# Side-chain swaps in a nanobody against a Trichoderma SSCRP protein

The target, an SSCRP protein from Trichoderma: MVAFLNTKLAALSVLGLISSASAGIQLNAYTDGGCSNYAGQFNQPSNGVLTNWAVSGSNSANIANCDGYTWCDCYWWTGPNASGNMGYTAYGSNNCASAWGSGWKSVSCTYGYNGRRGKRVTAGTYEANL

The starting nanobody (VHH): QVQLQESGGGLVQPGGSLRLSCAASGFTINKAAMSWVRQAPGEGREWVSDITRGGVLTFYADSVKGRFTIARDNVKNTLYLLMDSLKSDDTAVYYCARRSPTASGTGTVGYDHWGQGTQVTVSS

Predicted starting complex, target first:
């Protein structure tokens, strides 16, 4: 169904080169501590941008879709604005960060391609940590 | 084959500065997220700072924000921790650690390699 695709993605598809309809990176939140009981998602996090995102009742989170990048990493925080305790996920097997009792309330992700100088990770901002 | 070796620790007065180094071999340091983790006498390990793959972002524990800076030199394949305004509470063994590309966790869980540590002692 094309209705929920972004018009800009549809414009890119006019080139006939896009084989994936992926809307970007997908992050999931879960009510259990082991990323089993889905509770919500955050799509298309901006590369290197800290976002206050919380799902009520959440106790774990992961990277559900890395959008064809060779790596995706996320840092998770139990408080807003990168405050409180920190968790970390890398996309792959065992991709789950548990936040017992409080859940995750902010997140910052970076993603890119390994080792080939052609594509840089979009510059995050050090402001997300200051 | 991956090896991490810390250096640069020592005895310093409160308010002083130190630069810790972590020489990496067996992998290219900018292709991994890297951490500094410390352990004070009789305490568990405490996360201090991270630098992301590619060096796009840095993160700091609340206890060190504004005083510590994580950096790396990709030519020397070396991670640094620049520590300013040191306090007695910063006394600890400081470890350089590499995050596993497939592991996740909270706090200090999810590292696949650790260095041997370097001692920092802050006392008058």
């Amino acid at each position: 169904m094309v209705a929920f695709l972004n018009t800009k993605l549809a414009a890119l598809s006019v080139l006939g080169l896009i084989s994936s309809a992926s809307a970007g990176i997908q992050l999931n939140a879960y009510t259990d501590g082991g990323c089993s009981n889905y509770a919500g998602q955050f799509n298309q996090p901006s590369n290197g941008v800290l976002t206050n995102w919380a799902v009520s009742g959440s106790n774990s989170a992961n990277i559900a879709n890395c959008d064809g990048y060779t790596w995706c990493d996320c840092y998770w925080w139990t408080g807003p604005n990168a405050s409180g305790n920190m968790g970390y996920t890398a996309y792959g097997s065992n991709n789950c960060a548990s936040a017992w009792g409080s859940g995750w309330k902010s997140v910052s992700c970076t993603y890119g391609y390994n080792g080939r100088r052609g594509k840089r990770v979009t510059a995050g901002t050090y402001e997300a940590n200051l | 084959q991956v090896q991490l070796q810390e250096s640069g620790g020592g005895l310093v007065q409160p308010g002083g500065s130190l630069r810790l180094s972590c020489a990496a071999s067996g992998f290219t340091i900018n292709k991994a997220a890297m951490s500094w983790v410390r352990q004070a006498p009789g305490e568990g390990r405490e996360w201090v700072s991270d630098i992301t793959r590619g060096g796009v972002l840095t993160f700091y524990a609340d206890s060190v924000k504004g005083r510590f800076t994580i950096a790396r030199d990709n030519v020397k394949n070396t991670l640094y921790l620049l520590m300013d305004s040191l306090k007695s509470d910063d006394t600890a063994v400081y470890y350089c650690a590499r995050r596993s590309p497939t592991a996740s966790g909270t706090g200090t869980v999810g590292y696949d390699h650790w260095g041997q540590g370097t001692q920092v002692t802050v006392s008058s």

Residues are numbered sequentially along each chain, not by an antibody scheme. All structures and binding outcomes here were computed, not measured.

## The site

The target offered strands bearing W71, D73, Y75, W77, M86 and Y88, beside a loop containing N94 and C96. From the nanobody's CDR2, D50, T52 and F59 gathered around target Y75, while R53 paired with target D73. Binder A33 and R99 rested against target Y88, and framework residue W47 met target M86. CDR3 residues S104, G105 and G107 hydrogen-bonded to the target's backbone.

Each candidate was made from the best design so far and compared with it, beginning with the starting nanobody.

## R99Y

The swap R99Y put tyrosine in place of the CDR3 arginine that lay against target Y88. Predicted affinity went down sharply.

The candidate could not be placed reliably on the target. Arginine can lay its flat, charged tip against an aromatic ring from the end of a flexible chain, a geometry that the stiffer tyrosine may not have reproduced.

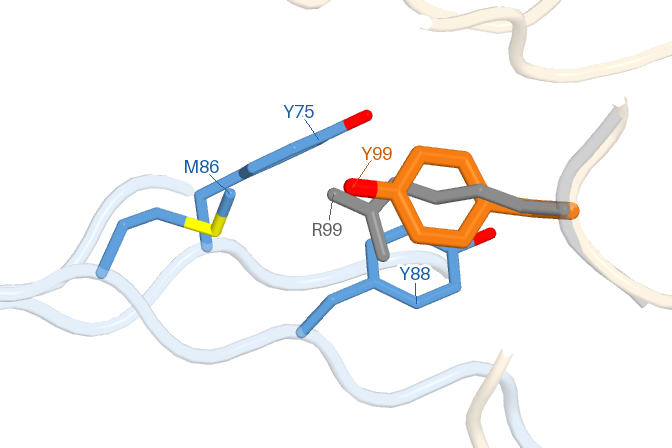
R99Y laid onto the earlier pose, with the old side chain in gray, the new one in orange, and target Y75, M86 and Y88 in blue. Only one of the repeated predictions is pictured each time, with dashes for its possible hydrogen bonds; some don't hold up in repeat predictions, and the text doesn't count them.

## R53K

Binder R53, in CDR2, leaned on target W71 and formed a salt bridge with target D73. With lysine there, the candidate probably bound far worse, according to the prediction.

No dependable binding pose emerged. Since lysine kept the positive charge, the site likely needed arginine's broad guanidinium group, which can hydrogen-bond to a carboxylate while covering a tryptophan ring.

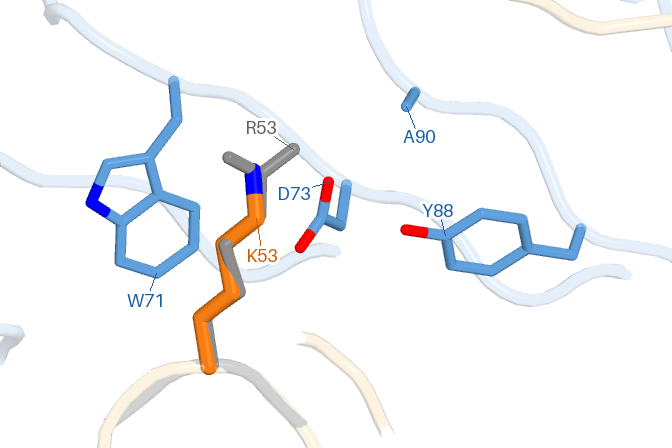
R53K laid onto the earlier pose, beside target W71, D73, Y88 and A90.

## D50F and R99M

This candidate combined D50F, at the CDR2 aspartate that touched and hydrogen-bonded to target Y75, with R99M, next to target Y88. Judged against the best design so far, its predicted hold was much looser.

Its position on the target was uncertain. Phenylalanine cannot replace aspartate's hydrogen bond, and methionine lacks arginine's charged tip, so either swap could have been responsible.

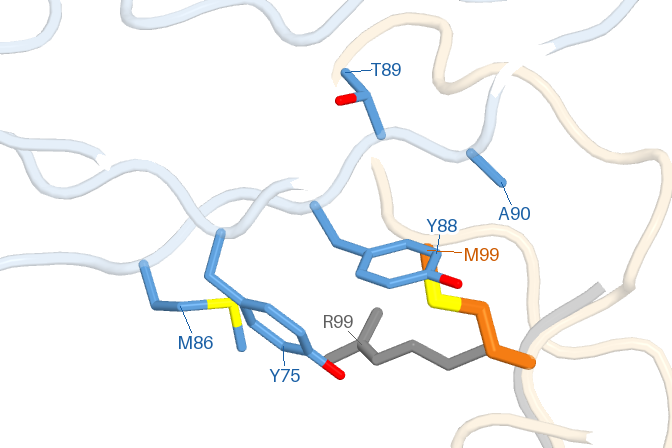
R99M laid onto the earlier pose, near target Y75, M86 and Y88.

## S104H

S104H replaced a CDR3 serine that nestled against target T89 and C96 and hydrogen-bonded to the backbone of target A90, N94 and C96. In terms of predicted binding, the candidate was impaired.

There was no trustworthy pose from which to read new contacts. Histidine may have been a poor substitute for a hydroxyl that fitted among the target's backbone groups.

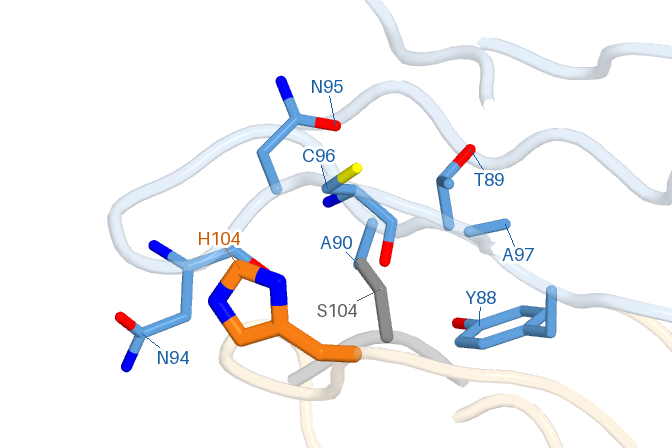
S104H laid onto the earlier pose, with target T89, A90, N94 and C96.

## R99K and S104L

R99K changed the arginine beside target Y88, and S104L changed the serine beside target T89 and C96. Computed binding strength seemed far lower than for the best design so far.

The model found no convincing arrangement. Lysine kept the charge without the flat tip, and leucine offered no side-chain hydrogen bonds. Both losses were plausible causes, but their shares could not be separated.

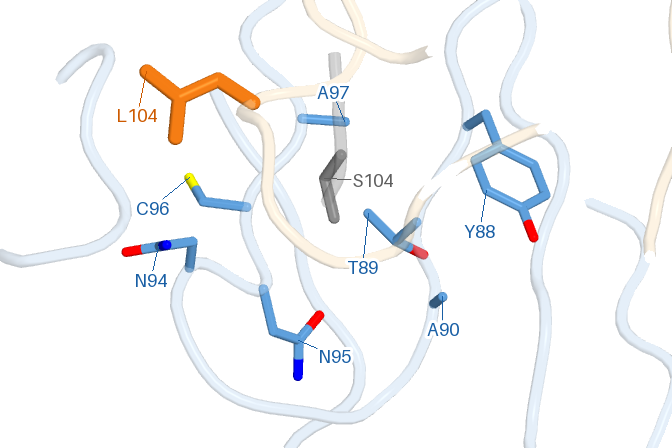
S104L laid onto the earlier pose, among target T89, A90, N94 and C96.

## R99G and G107D

R99G removed a side chain that contacted target Y88, while G107D added one to a CDR3 glycine whose backbone bonded to that of target M86. Predicted affinity fell steeply.

The binding pose was unresolved. Glycine may have left a gap beside the target ring, or aspartate may have disturbed the backbone pairing, or both.

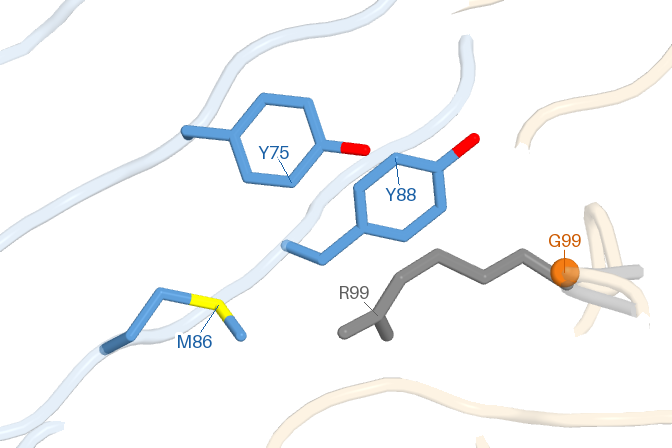
R99G laid onto the earlier pose, facing target Y75, M86 and Y88.

## T52H and T58M

In CDR2, T52H replaced a threonine resting on target Y75, and T58M replaced one with no consistent target contact. As modelled, the candidate probably bound much worse.

It had no reliable placement. Histidine might have crowded the space around target Y75, although an indirect effect of the methionine could not be excluded.

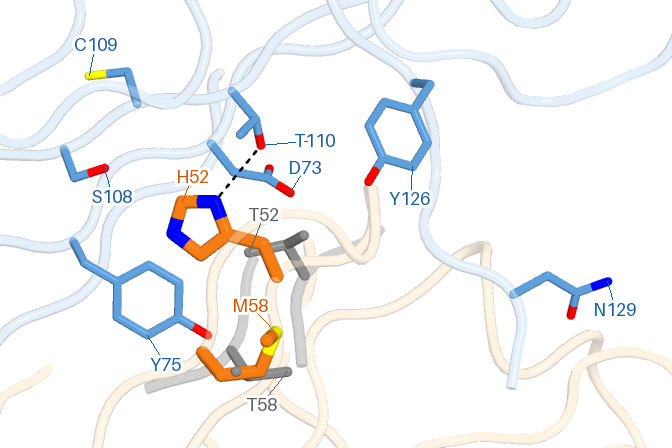
T52H and T58M, with target D73, Y75, S108 and T110.

## R99I

R99I exchanged the arginine against target Y88 for a branched hydrocarbon side chain. Compared with the best design so far, the candidate's computed grip was far looser.

Again, no clear pose was found. Together with the tyrosine result, this suggested that hydrophobic bulk could not stand in for arginine's reach and polar tip. The starting nanobody remained the best design so far.

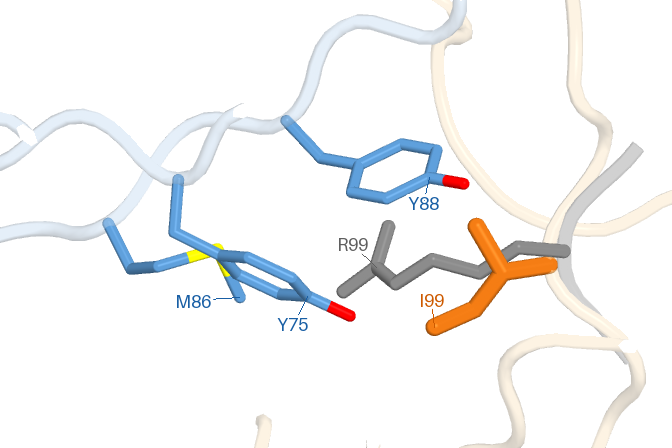
R99I laid onto the earlier pose, next to target Y75, M86 and Y88.

## A103G

A103G took the methyl group from a CDR3 alanine that only grazed target Y88 and A90. Predicted binding was improved, and the swap was carried forward.

The nanobody shifted, and G103 formed a backbone-to-backbone hydrogen bond with target A90. Glycine's small size and conformational freedom probably let the loop approach the target strand more closely. Removing a side chain can thus add an interaction.

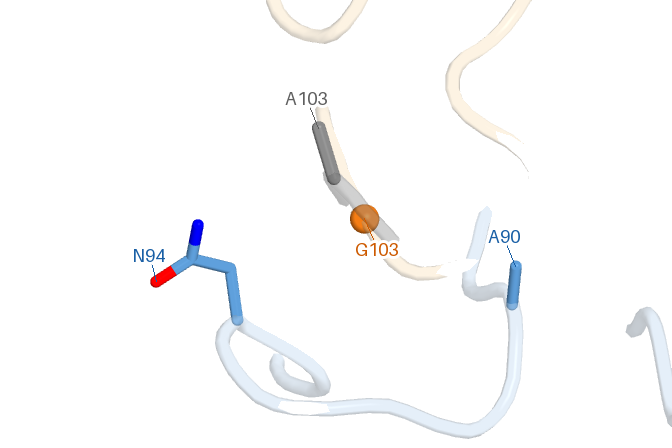
A103G beside target A90 and N94.

## T52A

T52A shortened the CDR2 threonine that lay against target Y75. Modelled binding strength seemed higher than for the best design so far, and T52A was kept alongside A103G.

The pose moved, leaving A52 in only faint contact with target Y75 and T110. Binder N30 now met target L130, while binder L57 eased away from target G48. The smaller residue may have let the surrounding interface settle more comfortably.

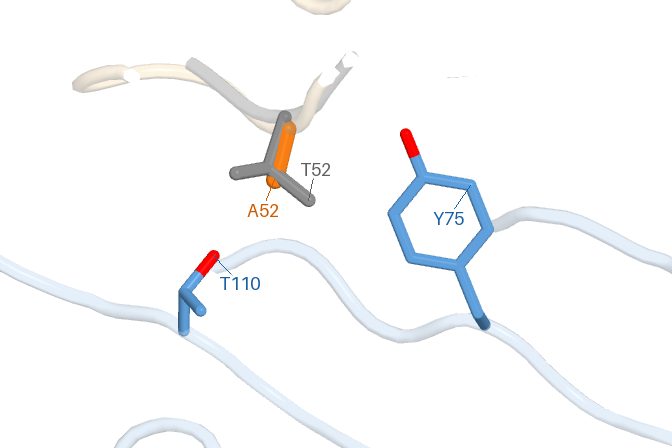
T52A with target Y75 and T110.

## N30V and G54N

N30V altered the CDR1 residue touching target L130, and G54N altered a CDR2 glycine that brushed target K119, V121 and E127. Predicted affinity went down.

V30 had no lasting contact, and N54 only skimmed target T110 and V121, although binder T106 gained contact with target W100. Losing the L130 contact or glycine's flexibility could have accounted for the decline, but neither swap was tested alone.

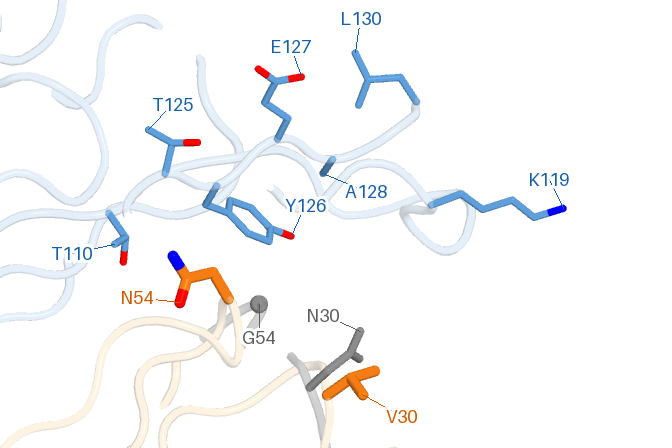
G54N and N30V, with target T110, K119, E127 and L130.

## S104D

At this stage binder S104 touched target T89 and hydrogen-bonded to the backbone of target N94 and C96. With aspartate in its place, the candidate was expected to bind worse.

D104 retained only a glancing contact with target C96, and binder N30 parted from target L130. A charged carboxylate cannot donate hydrogen bonds and is costly to strip of water, which probably made it a poor partner for this stretch of backbone.

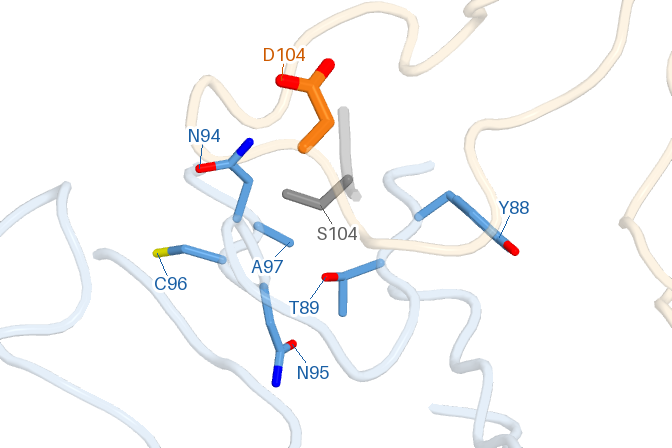
S104D near target T89, N94 and C96.

## L57H

L57H placed histidine at a CDR2 position in light contact with target G48, S108 and T110. Judged against the best design so far, the predicted hold was looser.

Yet H57 sat against target G48 and T110, binder F59 reached target S108, and binder K65 hydrogen-bonded to the backbone of target A82. These added contacts did not explain the decline.

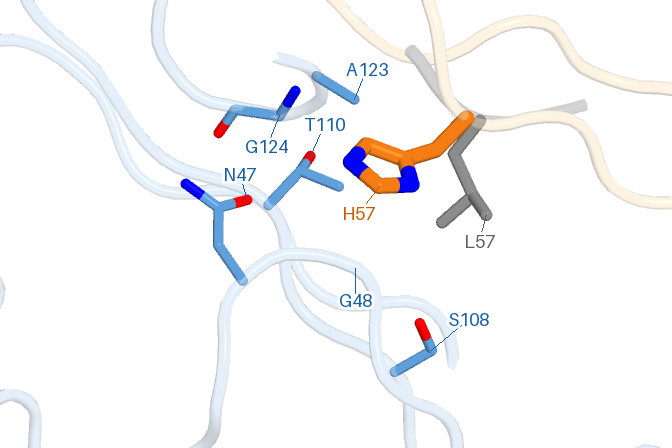
L57H with target G48, S108 and T110.

## V56D and Y111M

V56D replaced a CDR2 valine that just reached target T125, and Y111M replaced a CDR3 tyrosine with no persistent target contact. Binding-wise, the candidate was predicted to be improved, and both swaps joined A103G and T52A.

Neither new residue engaged the target steadily, and binder N30 lost its contact with target L130. The contacts therefore left the gain unexplained, and neither swap could be credited alone.

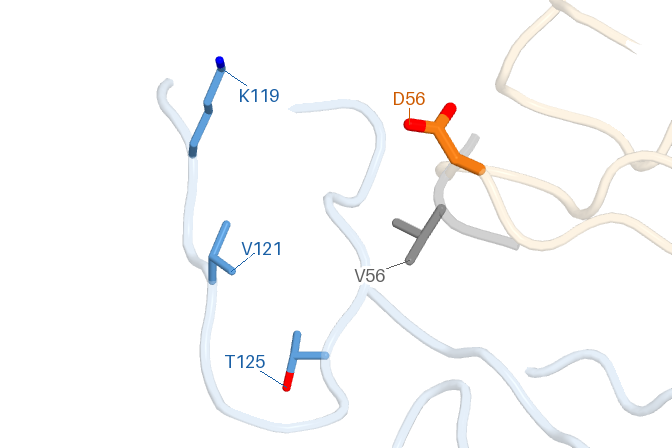
V56D with target K119, V121 and T125.

## D50W

D50W put tryptophan where the binder's aspartate touched and hydrogen-bonded to target Y75. Computed binding strength appeared far below that of the best design so far.

In a shifted pose, W50 spread across target Y75, M86 and Y88 without the hydrogen bond, and binder A52 closed on target Y75. Binder A33 lost target Y88, and binder S104 lost its backbone pairing with target N94. The large ring apparently gained contact by displacing more useful interactions.

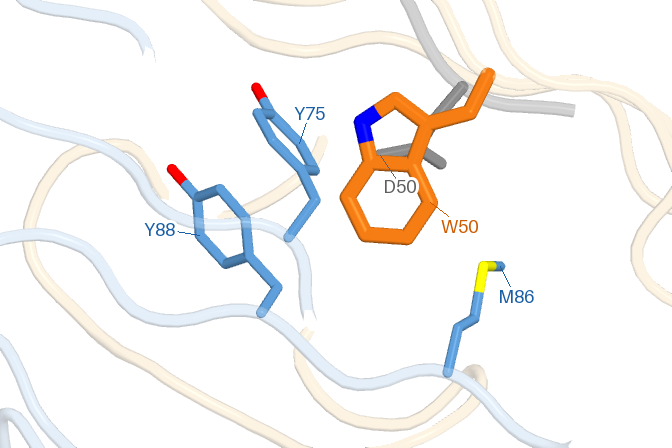
D50W among target Y75, M86 and Y88.

## S104Y

S104Y replaced the serine lying against target T89 and C96 and bonded to the backbone of target N94 and C96. Predicted affinity stayed about the same, and the swap was not kept.

Y104 preserved the backbone pairing with target N94 and the contact with C96. As the pose shifted, binder T102 met target Y91 and G92, and binder G103 paired with the backbone of target S93, while binder G107 lost its bond to target M86. These changes may have cancelled out, so size alone did not seem to govern this position.

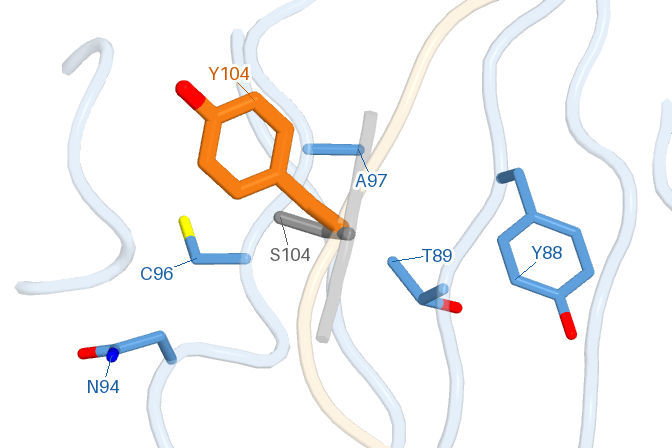
S104Y beside target T89, N94 and C96.

## G55R

G55R added a long, charged side chain to a CDR2 glycine that scarcely reached target Y126. By the prediction, the candidate probably bound about equally well, and glycine stayed.

R55 hydrogen-bonded to target N47 and lay against N47 and T110. The cost of immobilizing and partly dehydrating arginine may have offset these contacts.

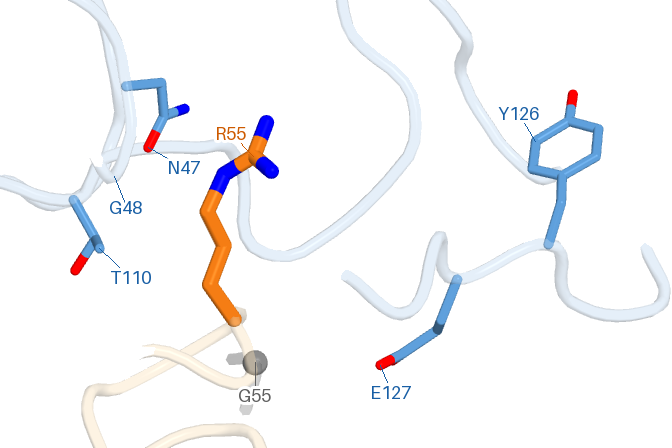
G55R with target N47, T110 and Y126.

## A33F

A33F enlarged the CDR1 alanine that rested on target Y88. Against the best design so far, the candidate's modelled hold was much looser.

F33 contacted target Y75 and Y88. The backbones of binder G103 and G110 gained hydrogen bonds to target S93 and Y88 respectively, but binder W47 lost contact with target W77. The extra ring may have strained a closely fitted aromatic patch, though the contacts did not account for so large a drop.

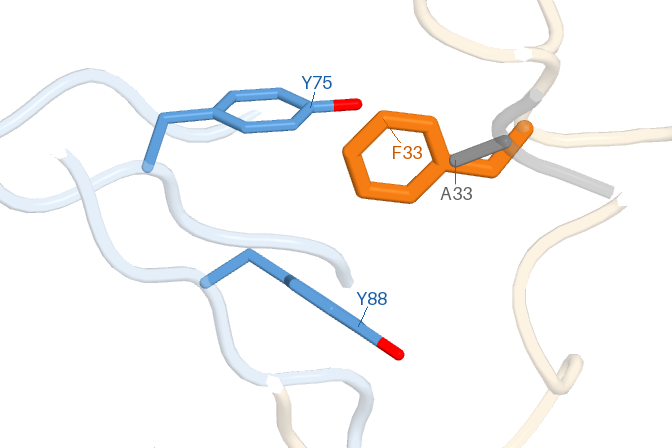
A33F next to target Y75 and Y88.

## The design with T52A, V56D, A103G and Y111M

The best design overall carried T52A, V56D, A103G and Y111M. Its predicted binding was far better than that of the starting nanobody, and its interface was modelled with confidence.

Its sequence: QVQLQESGGGLVQPGGSLRLSCAASGFTINKAAMSWVRQAPGEGREWVSDIARGGDLTFYADSVKGRFTIARDNVKNTLYLLMDSLKSDDTAVYYCARRSPTGSGTGTVGMDHWGQGTQVTVSS

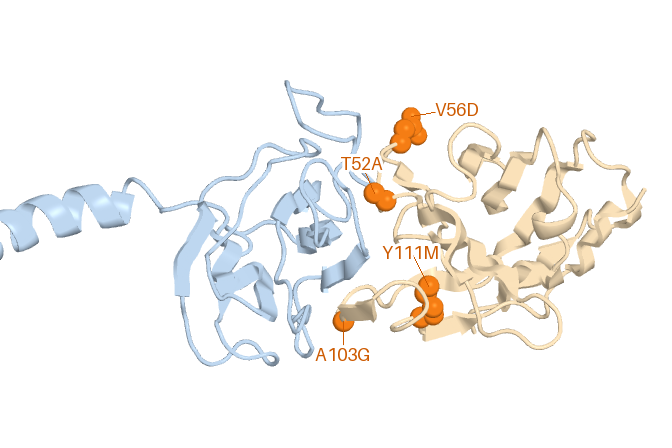
The whole final complex, with the target in pale blue, the binder in pale orange, and side chains that differ from the start as orange spheres.

## What this target wants from a binder

The predictions favored specific polar partners for the target's aromatic surface. These were arginine at binder position 53 for target W71 and D73, arginine at 99 for target Y88, and aspartate at 50 for target Y75. Every candidate that changed one of them fared far worse, even with lysine at 53. Binder W47 and F59 supplied aromatic contacts around target W77, although alternatives there were untested.

Small residues were favored nearby, with alanine preferred to phenylalanine at binder position 33 and to threonine at 52. In CDR3, G103, G105 and G107 paired with the backbone of target A90, Y88 and M86, while S104 held the loop at target N94 and C96. Tyrosine was tolerated at 104 in a shifted pose, whereas histidine and aspartate lowered predicted binding. Binder D56 and M111 were favored as a pair, for unclear reasons.

The predictions argued against large rings at binder positions 33 and 50, and against assuming that extra contacts mean tighter binding. They favored keeping the two arginines and D50, with small side chains around them and a glycine-rich CDR3 lying close along the target's backbone.